Target, the bacterial ribonuclease VapC: MIVVDASAVVEVILDTPAAERIAKLFFDSGESLHAPHLLDVEVAQVLRRLAATGFVEAGRARGALADLADLQVVRYPHDVLLPRVWELRHNVSAYDAVYVALAETLDAKLLTGDRRLAAAIGHLHVETI

Starting nanobody: QWQLVESGGGLVQAGGSLRLSCTASGFAIYDFAMGWYRQTAGNEREWVAFIDADGDTDYADSVEGRFTISRDNAKNTVYLQMNSLKPEDTAVYYCAASIEFGGRPLSLMYWGQGTPVTVSS

Predicted starting complex, target first:
Amino acid sequence: MIVVDASAVVEVILDTPAAERIAKLFFDSGESLHAPHLLDVEVAQVLRRLAATGFVEAGRARGALADLADLQVVRYPHDVLLPRVWELRHNVSAYDAVYVALAETLDAKLLTGDRRLAAAIGHLHVETI
Amino acid sequence: QWQLVESGGGLVQAGGSLRLSCTASGFAIYDFAMGWYRQTAGNEREWVAFIDADGDTDYADSVEGRFTISRDNAKNTVYLQMNSLKPEDTAVYYCAASIEFGGRPLSLMYWGQGTPVTVSS
């Protein structure tokens, strides 16, 4: 099982220069992809920002949001994760902590581009992208 | 419609200093990683300096200790203070933006139009 964060998902659904490398990390192992429901909101916010600036054409951003819905990611509610999110409050933000708490609960590898997150949570298998 | 507009380039003698500015319009830079690149004729753009949304910086070996990148999110502006300039620093300098998410920039790069810097012997 692999827990994926929004930065990794955005690269894949926008087919960025890094998308091919990240898609290999997602799909080559045959492992299932997992995330908290927060993933959807974070991706939508990034796509909104890119479209509002004109950095990404609005039709492309809307298509990427539709591709997120087609991506086979198992989504999880936050409420059962919040006690652990609170325990982590001195190490990581609540936004990051929910991905960490999910990865701990699932005994899953966490894929992230955040080297600081990787350094802050040495007890979890974190793979940087 | 977004823009990145560089300014502050020009002609300067070796050992001198210049301060480049890059002002964004059409978007706020606060959650963007910002950088400076430079290019000489016939060559690829060379990375010079980087500053993330949290203010952490990194530099190319050729400029470390001489150049300082900084950001002022309230002015929507990124700066490159260039000290102890050498003739080898002669190039067109480009500001670049990448949206930052999850503590790192996405791989998409968005460029300004460039400002020329000439360092004479």

The site on VapC was mostly helical, with a hydrophobic stretch (V10, V46, L50, F55) bordered by charged residues such as E11, R49 and R116. The nanobody covered it mainly with CDR3, helped by CDR1, CDR2 and its framework residue W2. Numbering here runs sequentially along each chain and follows no antibody scheme. All structures and binding outcomes were predicted by computer, and none was measured.

## Design 1: S107N

For the S107N variant, predicted binding fell below that of the starting design. In CDR3, S107 had hydrogen-bonded to the target's E11, T16 and the backbone of A18. Asparagine gave no reliable pose, perhaps because it was too long for that compact polar network.

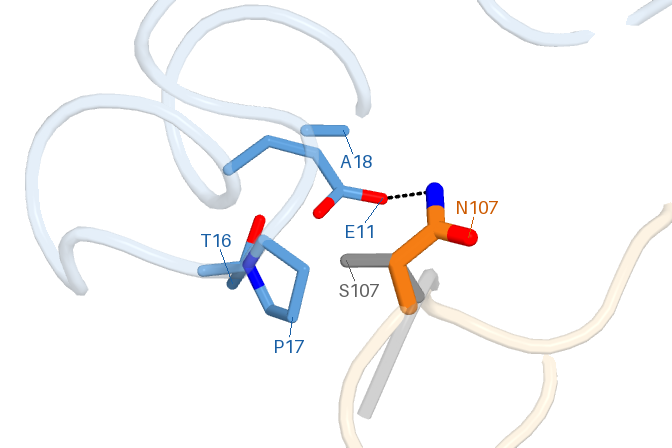
S107N beside target residues E11, T16 and A18, with the old side chain gray, the new one orange and the target's residues blue. Dashes in these pictures mark polar contacts in a single prediction; only those that persist from model to model count as bonds in the text.

## Design 2: L106H

The L106H variant was expected to bind less tightly than the starting design. This CDR3 leucine had rested against the target's V10 and E11, and with histidine the binding mode became uncertain. A polar ring was probably a poor partner for valine.

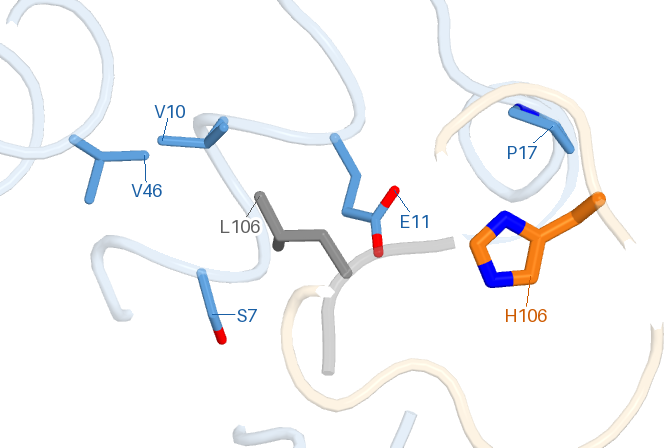
L106H overlaid on the earlier pose, near target residues V10 and E11.

## Design 3: L106P

In this binder, L106P reduced predicted binding, and no dependable complex emerged. Proline has less reach than leucine and restricts the backbone, either of which could have cost the contact with the target's V10 and E11.

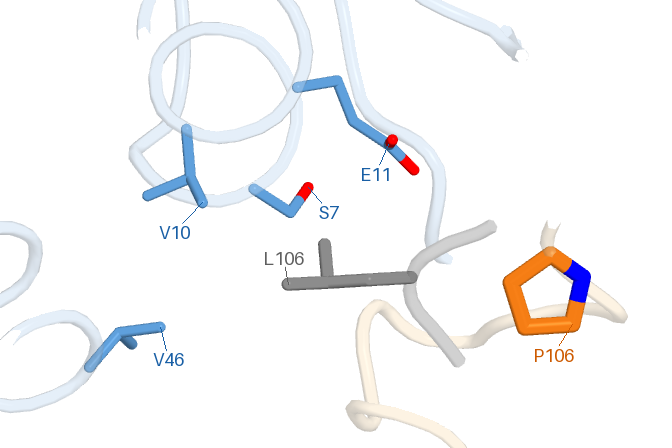
L106P overlaid on the earlier pose, near target residues V10, E11 and V46.

## Design 4: R104S

The binder was changed by R104S, with no net effect on predicted binding. The CDR3 arginine had lain against the target's G113, and serine hydrogen-bonded to that residue's backbone instead. It looked like an even trade, and arginine stayed.

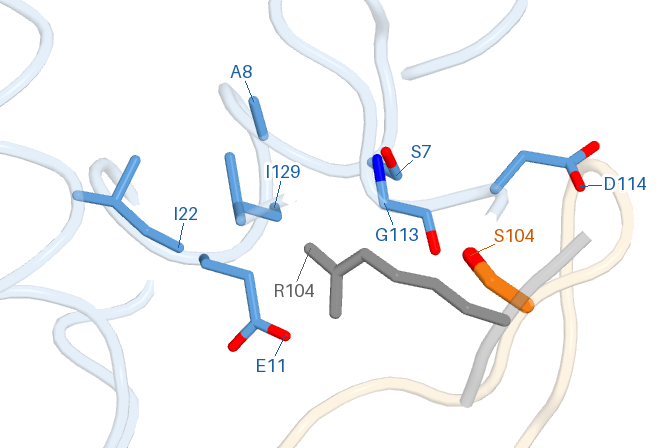
R104S with target residues S7, E11 and G113.

## Design 5: R104F

After R104F, the binder was predicted to bind as before. The ring exchanged arginine's contact with the target's G113 for one with R115, to no apparent advantage, and was not kept.

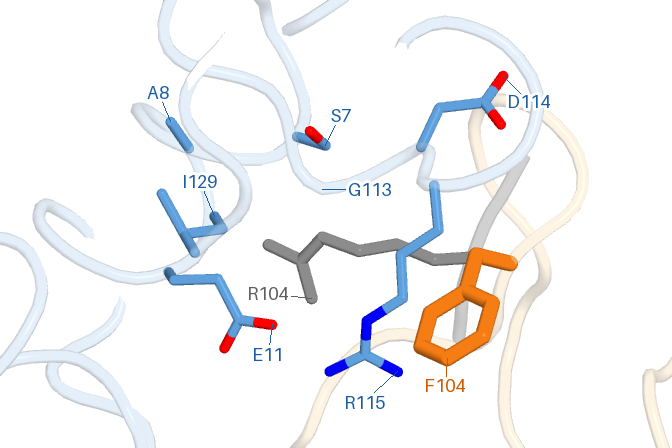
R104F with target residues G113, D114 and R115.

## Design 6: L108I

For L108I, computed binding was on a par with the starting design. In CDR3, leucine had touched the target's T16, while isoleucine also reached L14, F55 and V56. However, the binder's L106 lost touch with the target's V10, which may have cancelled any benefit. Leucine stayed.

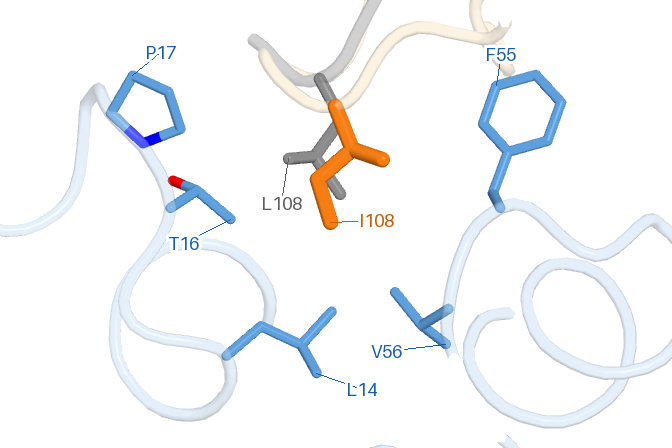
L108I among target residues L14, T16, F55 and V56.

## Design 7: Y110L

The Y110L variant was expected to bind about as well as the starting design. At this end of CDR3, both side chains leaned on the target's F55, suggesting that the contact did not require a ring. Tyrosine was retained.

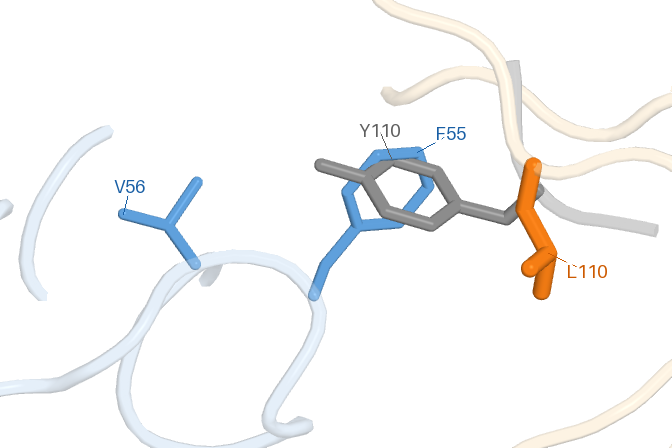
Y110L next to target residues F55 and V56.

## Design 8: L106N

L106N weakened binding in the prediction. Where leucine had met the target's V10 and E11, asparagine left the nanobody without a convincing placement. Together with histidine and proline, it pointed to a need for leucine's shape and hydrophobicity.

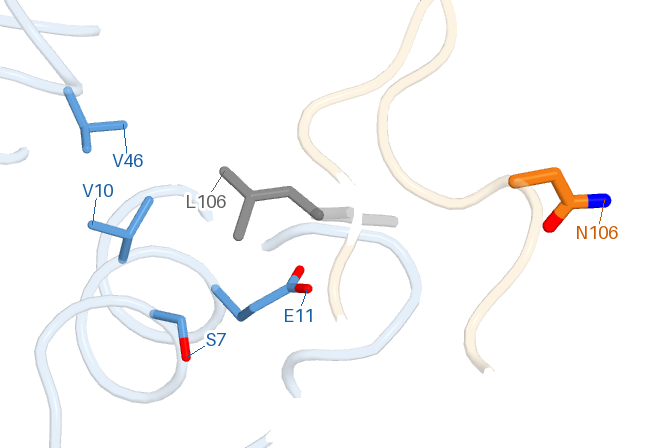
L106N overlaid on the earlier pose, near target residues S7, V10 and E11.

## Design 9: R104H

The R104H mutation brought no net change in modelled binding. Histidine kept the contact with the target's G113, hydrogen-bonded to its backbone and reached S7 and D114, while the binder's L106 picked up the target's L50. The wider footprint did not pay off, and arginine remained.

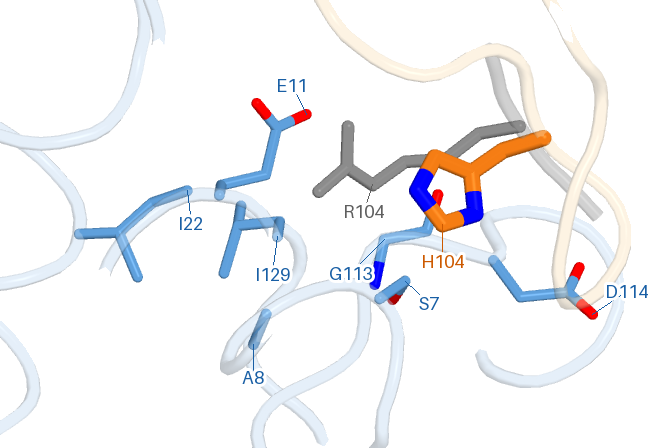
R104H with target residues S7, G113 and D114.

## Design 10: P105Y

After P105Y, the binder was predicted to bind more loosely. P105 had made no consistent contact with the target, yet the tyrosine variant could not be placed reliably. Proline may have held CDR3 in a shape that positioned its neighbors.

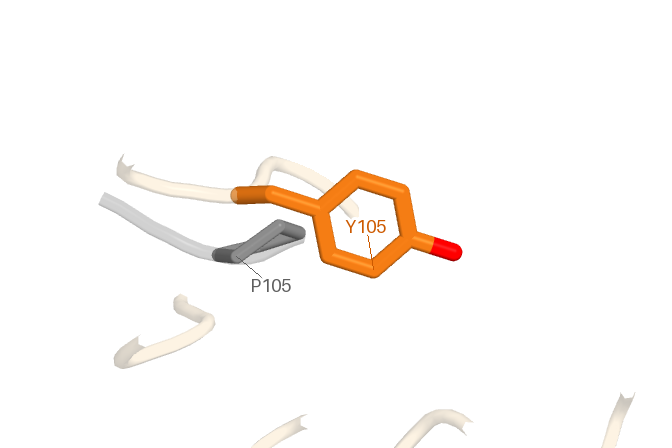
P105Y overlaid on the earlier pose, with no target residue close enough to draw.

## Design 11: P105D

For P105D, the computed result was a loss relative to the starting design, still the best design so far. Aspartate also left the pose unsettled. That such different replacements fared alike supported a structural role for proline.

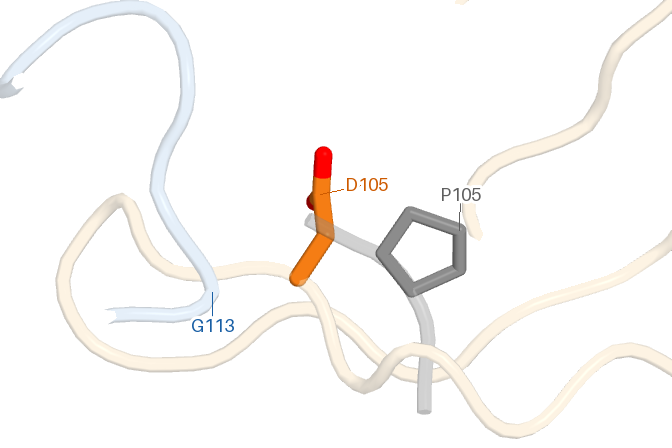
P105D near target residue G113.

## Design 12: I99L

The I99L variant was expected to bind more tightly, and it became the best design so far. Both isomers at this CDR3 position sat against the target's R49 and L50, so the contacts did not explain the gain. Branching farther from the backbone may simply have fitted better.

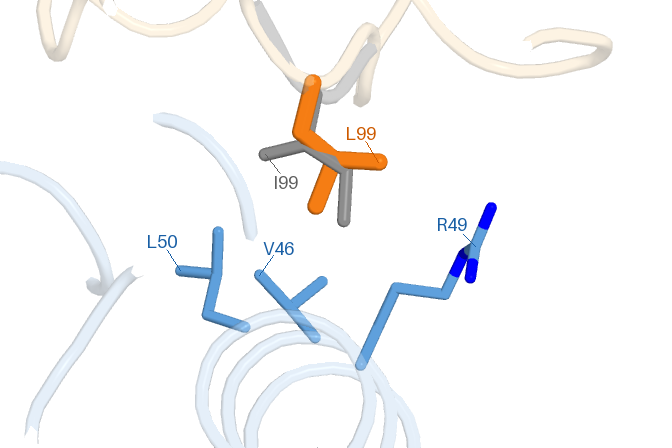
I99L against target residues V46, R49 and L50.

## Design 13: L99W

In the binder carrying I99L, L99W reduced predicted binding. Tryptophan kept the target's R49 and L50 and added F55, and the binder's S107 and L108 gained contacts with the target's A18 and F55, respectively. But F27 in CDR1 lost its hold on the target's T53 and F55, possibly crowded out by the large ring. Leucine stayed.

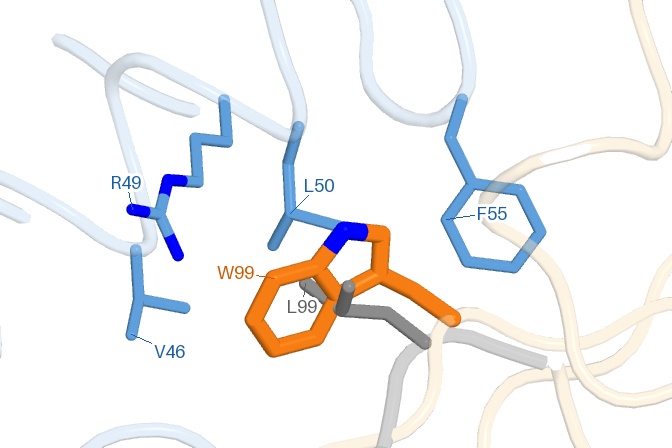
L99W against target residues R49, L50 and F55.

## Design 14: A28G

The binder was changed by A28G, and predicted binding improved. This CDR1 position hydrogen-bonded through its backbone to the target's R49 both before and after, leaving the cause unclear. Glycine's flexibility might have let that bond form with less strain. A28G was carried forward with I99L.

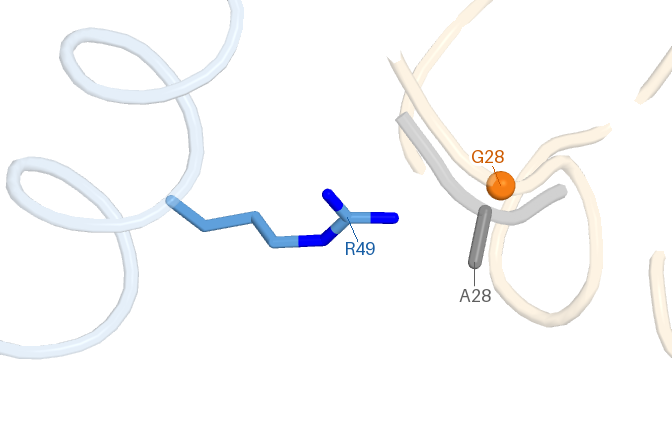
A28G beside target residue R49.

## Design 15: R104Y

After R104Y, the binder was predicted to bind tighter than the best design so far, and the mutation was kept. By this stage, R104 formed a salt bridge with the target's E11 and touched G113 and I129. Tyrosine preserved the G113 and I129 contacts, settled against S7 and E11, and replaced the salt bridge with a hydrogen bond.

A ring tipped with a hydroxyl seemed to suit this partly polar surface. Phenylalanine and histidine had made no difference, but they were tried before I99L and A28G, so the hydroxyl's contribution was not isolated.

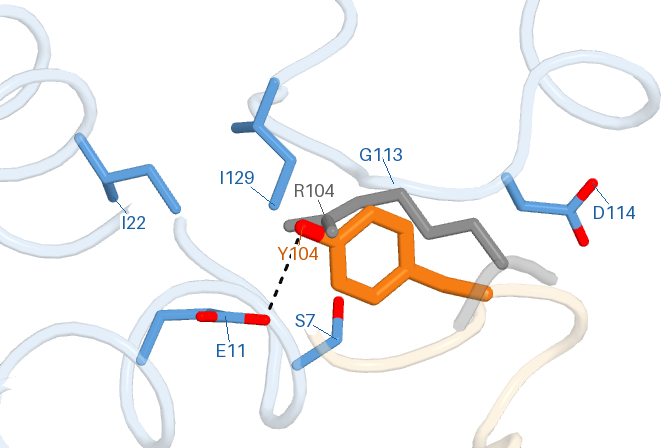
R104Y among target residues S7, E11, G113 and I129.

## Design 16: Y110H

For Y110H, computed binding roughly matched the best design so far. Histidine stayed against the target's F55 but lacked the hydrogen bond that tyrosine by then made to its backbone, suggesting that the bond added little. Tyrosine was retained.

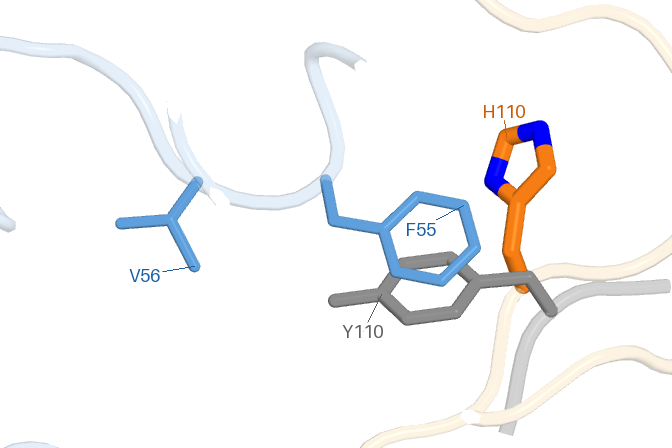
Y110H next to target residues F55 and V56.

## Design 17: Y104L

The Y104L variant was expected to bind far less tightly than the best design so far. Leucine touched only the target's G113 and D114, giving up S7, I129 and both the packing and the hydrogen bond with E11. It was probably too short and too nonpolar to span that surface as tyrosine had.

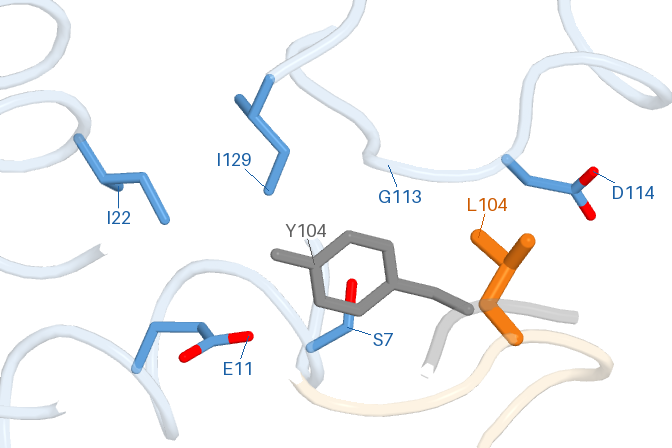
Y104L among target residues E11, G113, D114 and I129.

## The best design and what VapC wants

The best design overall carried A28G+I99L+R104Y. Its interface was modelled with confidence, and it was predicted to bind far better than the starting nanobody.

Final sequence: QWQLVESGGGLVQAGGSLRLSCTASGFGIYDFAMGWYRQTAGNEREWVAFIDADGDTDYADSVEGRFTISRDNAKNTVYLQMNSLKPEDTAVYYCAASLEFGGYPLSLMYWGQGTPVTVSS

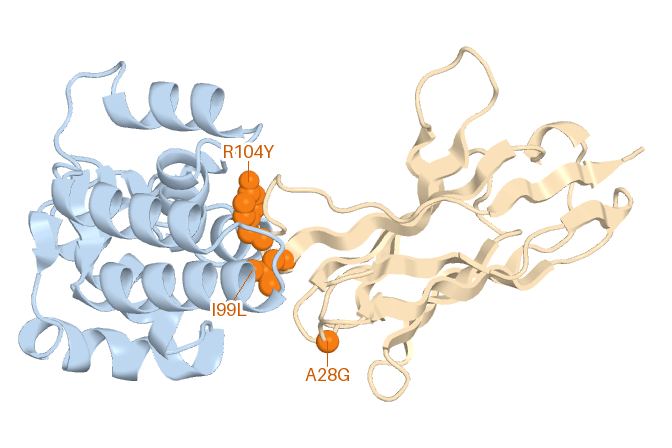
The whole final complex, with VapC pale blue, the nanobody pale orange and the side chains changed by A28G+I99L+R104Y as orange spheres.

The predictions favor a binder whose CDR3 lays hydrophobic side chains along the target's helices: L99 on R49 and L50, F101 on A6, E42 and V46, and L106 on V10. Beside them, they favor tyrosine at 104 and serine at 107, both hydrogen-bonding to the target's E11, with proline at 105 presumably shaping the loop. In CDR1, they prefer glycine to alanine at 28.

Around that core, the binder's W2, F27 and F32 gathered on the target's F55, and its D31 and D54 formed salt bridges with the target's R49 and R116, respectively. These positions, like F101, were never varied, so their importance is inferred from contacts alone. The binder tolerated isoleucine at 108, and leucine or histidine at 110.

The predictions argue against polar residues or proline at 106, asparagine at 107, tyrosine or aspartate at 105, tryptophan's bulk at 99 and, most strongly, leucine in place of tyrosine at 104. On this surface, they appear to favor a side chain that fits over one that merely touches more of the target.